# A nanobody against a bacterial four-helix bundle

Our starting design was a nanobody modelled against the helices of a bacterial four-helix bundle protein, with CDR2 supplying most of the contacts.

Target: MNYQSYKDLDIYKKAHKLAIEIHELSFKLPKFEMYEEGNQIRRSSKSVTSNIVEGFGRRRYKAEFVRFLTYSLASCDETRDHLDTLFETKSLKDKDKHGYFCEEYDHLGEMITNFIKSVELGHKTRIEDRVVNHKFLEGLWLKK

Starting binder: EVQLVESGGGLVQAGGSLRLSCVASGIISSSRTVAWYRQPPGNERDWVATIIRRLKLYADSVKGRFTVSRDNAKNTLYLQMNSLEPEDTATYYCWDIKSHIWGQGTLVTVSS

Folding the sequences together gives this model.
Amino acid sequence: MNYQSYKDLDIYKKAHKLAIEIHELSFKLPKFEMYEEGNQIRRSSKSVTSNIVEGFGRRRYKAEFVRFLTYSLASCDETRDHLDTLFETKSLKDKDKHGYFCEEYDHLGEMITNFIKSVELGHKTRIEDRVVNHKFLEGLWLKK
Amino acid sequence: EVQLVESGGGLVQAGGSLRLSCVASGIISSSRTVAWYRQPPGNERDWVATIIRRLKLYADSVKGRFTVSRDNAKNTLYLQMNSLEPEDTATYYCWDIKSHIWGQGTLVTVSS
Repeated sequence: MNYQSYKDLDIYKKAHKLAIEIHELSFKLPKFEMYEEGNQIRRSSKSVTSNIVEGFGRRRYKAEFVRFLTYSLASCDETRDHLDTLFETKSLKDKDKHGYFCEEYDHLGEMITNFIKSVELGHKTRIEDRVVNHKFLEGLWLKK
Repeated sequence: EVQLVESGGGLVQAGGSLRLSCVASGIISSSRTVAWYRQPPGNERDWVATIIRRLKLYADSVKGRFTVSRDNAKNTLYLQMNSLEPEDTATYYCWDIKSHIWGQGTLVTVSS
């Protein structure tokens, strides 16, 4: 498998999976949420993935890659906030689903944070070995 | 709706220091991410610094001279600018990444 696709990134895989799950969750919310916070959480969760993809496409330029990864992390935090708001307003009543998504987005946020740090330093850390190939990051960085 | 208000700009001699503040108001998110940009006279806005979670990120031109920090209790982002150079002359803006809202800007002029 070639490490030159955004689909090889663990942050992409997790973000993409969660975006699909949020999409499905949003249709189980009260109907008014379809066009309100249900819509907003669909957009923010999909923005996590789209910003990873856009940053990857610009990965030759460190500053551009980091910029879009920062947008992705901000969207991750926005999605996390939507989950709490949906739960606190009782539109999302299922405590187990709320707990699951909050834990998953907290973990995704830490993964993106660590990935940004790795790109900034131009090094692959051992924590991120399963997420990004060390040679791949060094190649991107050196070509900058 | 979020509003961003920058302050702390002014005239300073080269080698001097200034501290800029960006106060966020309106509907407050627990994880607000704000960045600093600057627009030199007659030029486009350039990214300066971002603080997100524990990460502090800087443009190469300001590394070692500028420090970004945040006080979450006050919803305030700070930019400490040291060893200022005439090339740092610009209108400084804060930018909310989520809402895409800019502040009004605060002018920094660095004289030789």

Numbering runs sequentially along each chain, not by an antibody scheme. The binder's I52, L55 and L57 lay along a largely nonpolar stretch of the target, and its R53 and R54 reached acidic residues nearby. From CDR3, I97 and K98 covered the target's Y71, A74 and E78.

Every structure and effect we will see was computed, by comparing predicted interfaces, and none was measured. Each candidate was built on the best design so far, which we will call the working design.

## L55→I

We began in CDR2, where L55 rested against the target's T113 and I116. The binder bearing L55→I was predicted to stick far worse than the working design. It could not be placed reliably, so we can only guess that branching nearer the backbone fitted poorly in this setting.

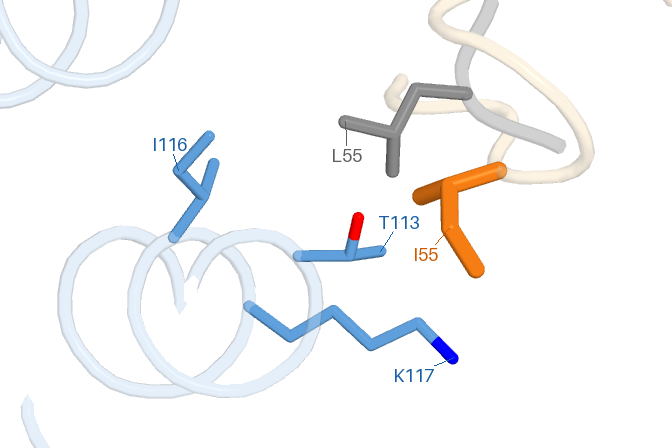
L55→I beside target T113, I116 and K117, with the old side chain gray, the new one orange and target residues blue. Only one of the repeated predictions is pictured each time, with dashes for its possible hydrogen bonds; a bond that most other predictions lack is treated as absent in the text.

## L55→N/L57→F

This candidate changed both L55 and L57, which touched the target's I116 and E120. With L55→N/L57→F, the modelled binder appeared to bind far less tightly. No dependable pose emerged, and either the new polarity or the added bulk could have been responsible.

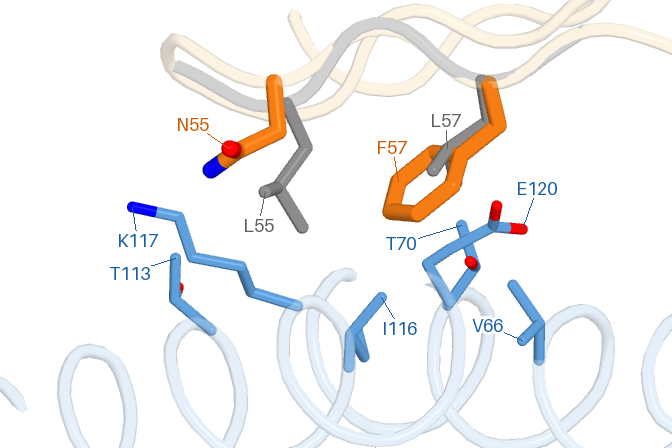
L55→N/L57→F, laid onto the earlier pose, near target V66, T113, I116 and E120.

## I97→F

In CDR3, I97 leaned on the target's Y71 and A74. I97→F left a predicted binder of about equal strength, and the working design stayed. The ring met the same two residues, suggesting room for a larger nonpolar group but no reward for it.

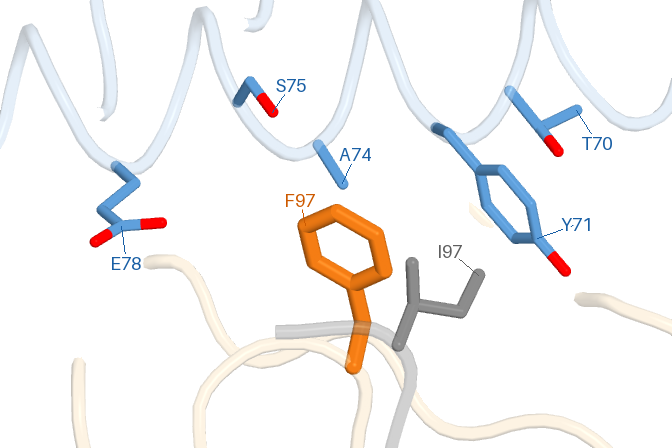
I97→F beside target Y71 and A74.

## S31→Q/I52→L/I97→R

Here S31, in CDR1, touched the target's D77, I52 covered T70, L73 and A74, and I97 met Y71 and A74. With all three changes, the complex was expected to be far less stable. Its arrangement was uncertain. A charge on a nonpolar patch is a plausible culprit, but no change was isolated.

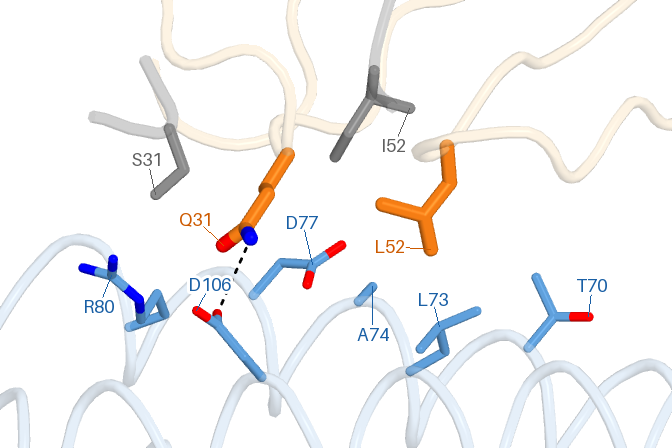
S31→Q and I52→L near target T70, L73, A74 and D77.

## T33→S/I97→L/K98→R

T33, in CDR1, only grazed the target's A74, while I97 sat against Y71 and A74, and K98 against E78. This variant was predicted to bind more tightly and became the working design.

S33 made no steady contact, L97 met the target's T70 and A74, and R98 formed a salt bridge with D81. The binder's Y37 gained a hydrogen bond to target Y71, while S31 left D77. The new bonds may have helped, but the credit belongs to the set.

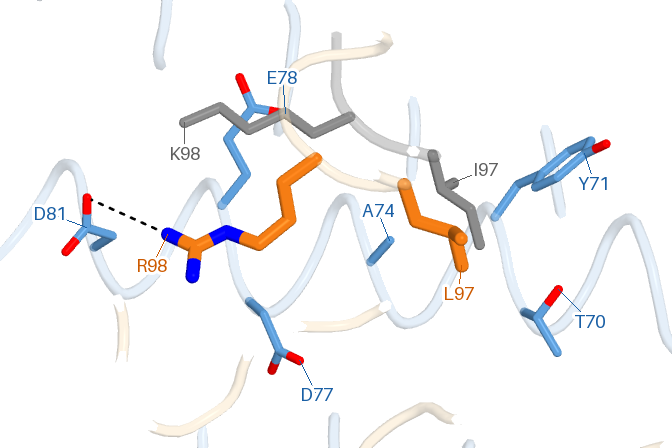
I97→L and K98→R near target T70, A74, E78 and D81.

## L55→I

In this new background, L55 touched the target's T113, I116 and K117. After L55→I, the predicted affinity was far lower. Again the binder found no reliable placement, hinting that this version of the loop also depended on leucine's shape.

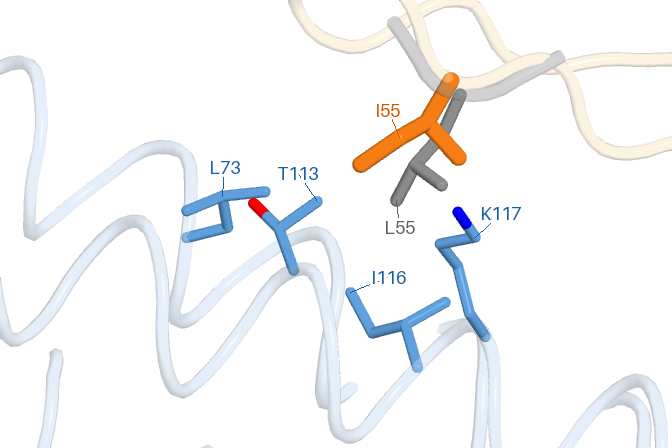
L55→I, laid onto the earlier pose, near target T113, I116 and K117.

## L57→Y

L57 now lay among the target's V66, I116 and E120. The binder bearing L57→Y was computed to stick far worse. With no trustworthy pose, crowding is only an inference, although it would fit the earlier candidate with phenylalanine here.

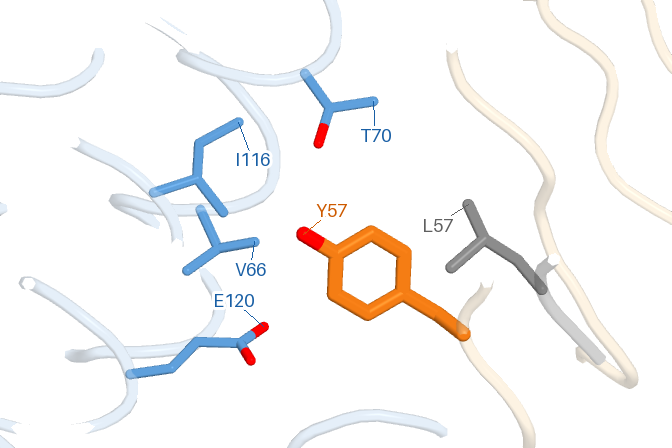
L57→Y among target V66, I116 and E120.

## L57→V

The same leucine, against target V66, I116 and E120, was next replaced by valine. With L57→V, the binder appeared in the model to bind more tightly, and we carried it forward. V57 kept only V66, while the binder's T50 gained contact with target T70. A smaller side chain may have let the loop settle closer.

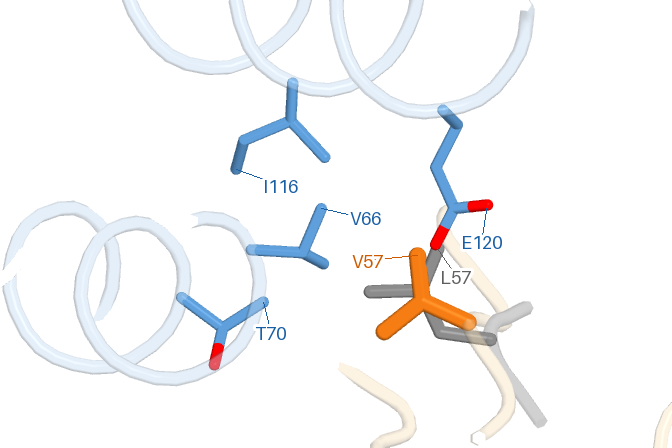
L57→V near target V66, T70, I116 and E120.

## R54→D

R54, in CDR2, formed a salt bridge with the target's E110 but also sat near the positive K117. R54→D left a stronger predicted binder, our new working design. D54 bridged to K117, so reversing the charge probably turned a repulsion into an attraction worth more than the lost bridge.

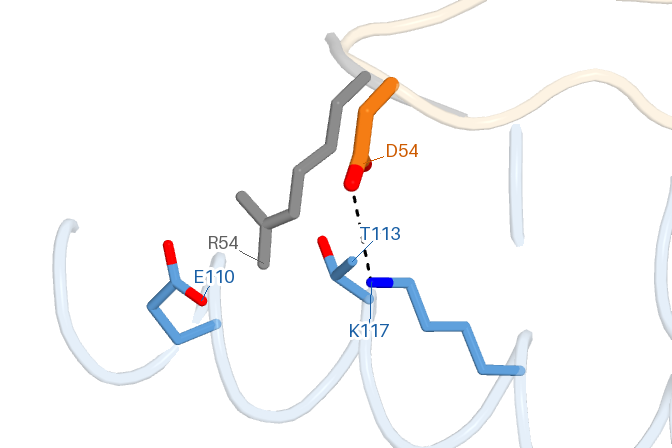
R54→D near target E110, T113 and K117.

## I52→V/D54→N/L97→I

I52 covered the target's T70, L73 and A74, D54 paired with K117, and L97 met Y71 and A74. Given these three changes, the complex was expected to be less stable.

V52 and I97 kept their partners, but N54 held no steady contact, and the binder's L55 slipped off T113 and K117. Losing the charge pair is a likely contributor, though it was not tested alone here.

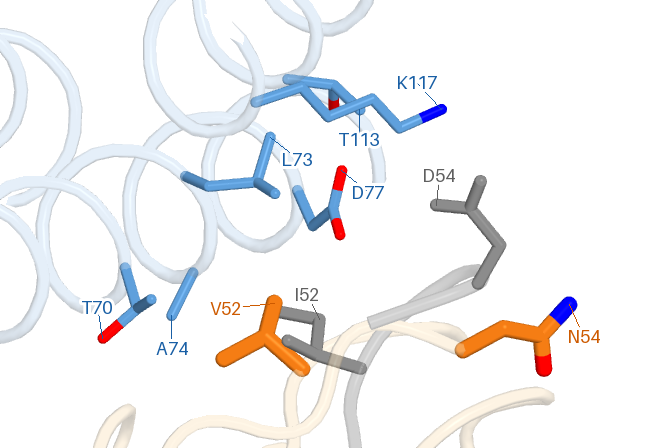
I52→V and D54→N near target T70, L73, A74 and K117.

## L55→I

L55, now flanked by D54 and V57, still touched the target's T113, I116 and K117. This L55→I variant was predicted to bind about as tightly as the working design, which we kept. I55 retained T113 and I116. A change that had twice been very costly was tolerated, perhaps because the remodelled loop was better anchored.

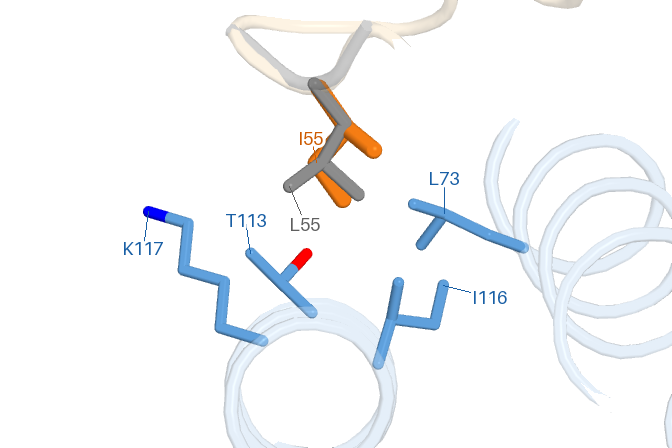
L55→I beside target T113, I116 and K117.

## S99→R

S99, in CDR3, had no steady contact with the target. After S99→R, the predicted affinity was about the same, and the change was not kept. R99 found no partner either. The binder's H100 gained a hydrogen bond to target E78 while R98 lost D81, possibly an even trade.

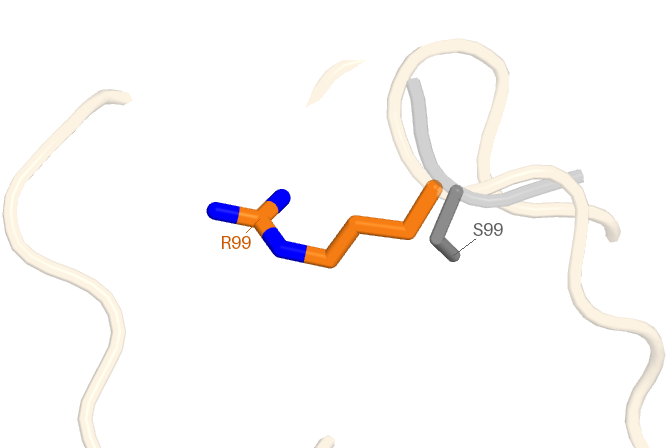
S99→R, with the old binder laid onto the new pose and no target residue close enough to draw.

## D54→Y

We returned to D54 and its salt bridge with the target's K117. The binder bearing D54→Y was predicted to stick worse. Tyrosine touched T113 and hydrogen-bonded to K117, but a neutral partner apparently served that lysine less well than a negative one.

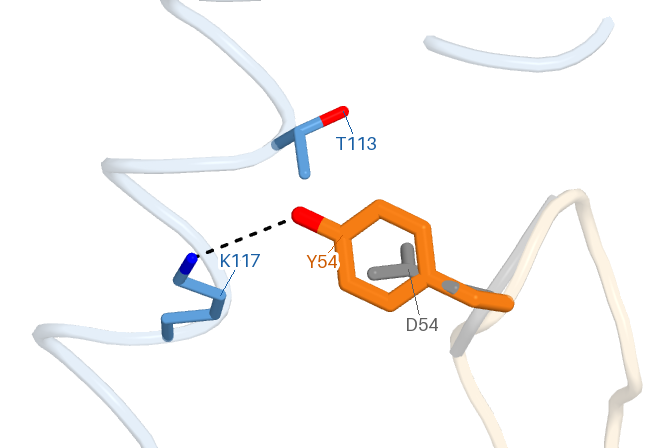
D54→Y beside target T113 and K117.

## R53→N

R53, in CDR2, lay against the target's L73 and G109 and formed salt bridges with D77 and E110. With R53→N, the modelled binder appeared to bind far less tightly. N53 managed just a hydrogen bond to D77, and the neighbouring D54 lost its bridge to K117. Arginine's reach and charge probably held this part of the loop in place.

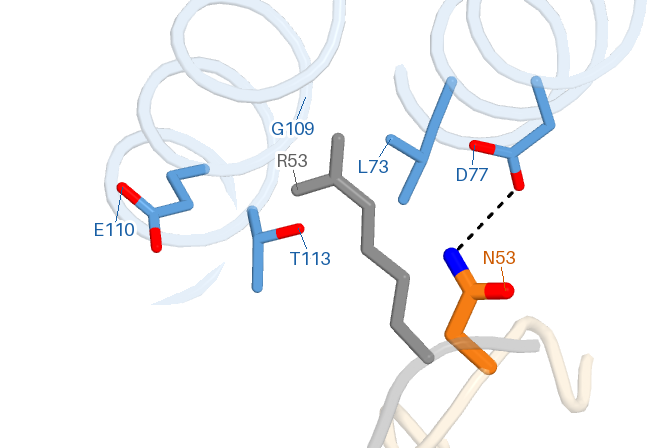
R53→N near target L73, D77, G109 and E110.

## L55→H/Y58→W/L97→I

L55 touched the target's T113, I116 and K117, Y58 in CDR2 brushed A63, and L97 met Y71 and A74. Together, these changes left a far weaker predicted binder. It had no convincing pose. Histidine may have suited the nonpolar site poorly, but we cannot separate the three effects.

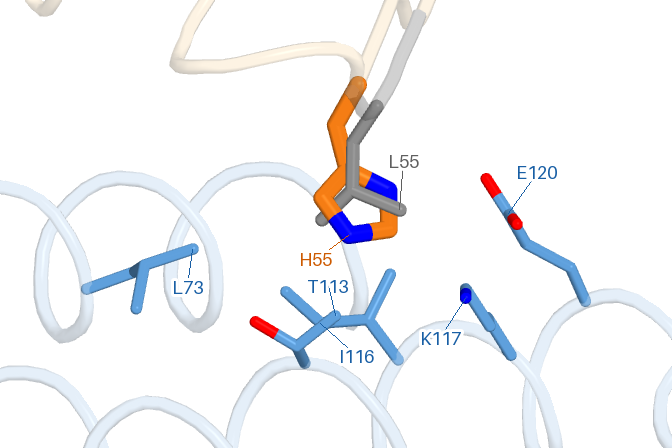
L55→H near target T113, I116 and K117.

## R32→L/S99→R

Neither R32, in CDR1, nor S99 made steady contact with the target. With R32→L/S99→R, the complex was expected to be more stable, and this became the working design.

Neither new residue held a contact, and the binder's R98 lost target E78 and D81, so the contacts do not explain the gain. Since S99→R alone had been neutral, R32→L seems to have mattered, by itself or in combination.

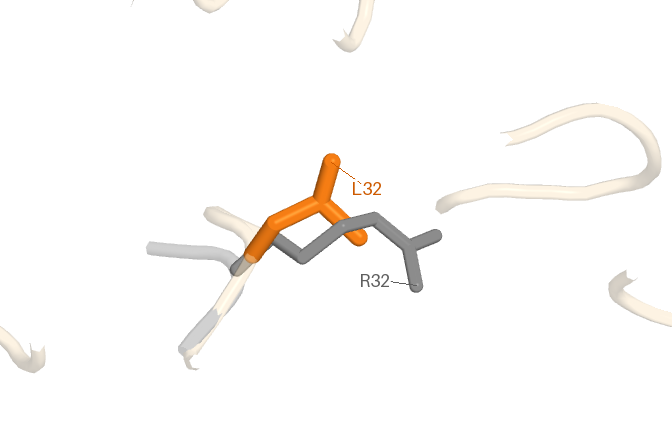
R32→L, with no target residue close enough to draw.

## The resulting design

That candidate was the best overall. It carried R32→L, T33→S, R54→D, L57→V, I97→L, K98→R and S99→R, and was predicted to bind far better than the start, with a confidently modelled interface.

Final binder: EVQLVESGGGLVQAGGSLRLSCVASGIISSSLSVAWYRQPPGNERDWVATIIRDLKVYADSVKGRFTVSRDNAKNTLYLQMNSLEPEDTATYYCWDLRRHIWGQGTLVTVSS

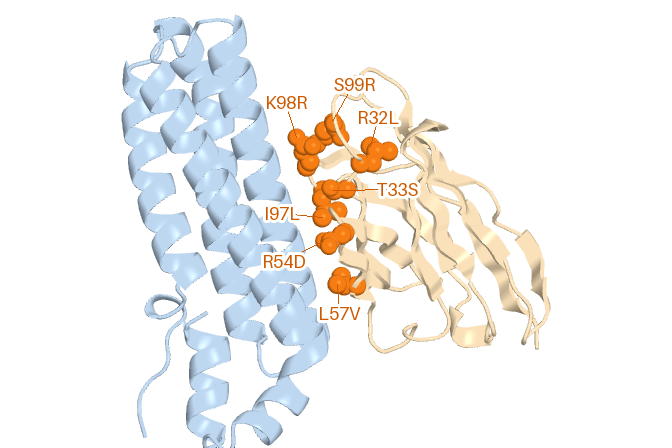
The final complex, with the target pale blue, the binder pale orange and changed side chains as orange spheres.

## What this target wants

The predictions favored a CDR2 with two opposite charges: a long, positive R53 reaching the target's D77, and a negative D54 facing K117. Around them they favored aliphatic side chains, with I52 over target T70, L73 and A74, L55 against T113 and I116, and a small V57 at V66.

In CDR3, they favored a nonpolar residue at 97 over the target's Y71 and A74. The binder's Y37, W47, T50, W95, R98 and H100 completed the interface.

The predictions argued against shortening and neutralizing R53, removing the negative charge at 54, or putting an aromatic ring at 57. Polar residues at 55 also look risky, though they were tried only alongside other changes, and even isoleucine was tolerated there only in the remodelled loop.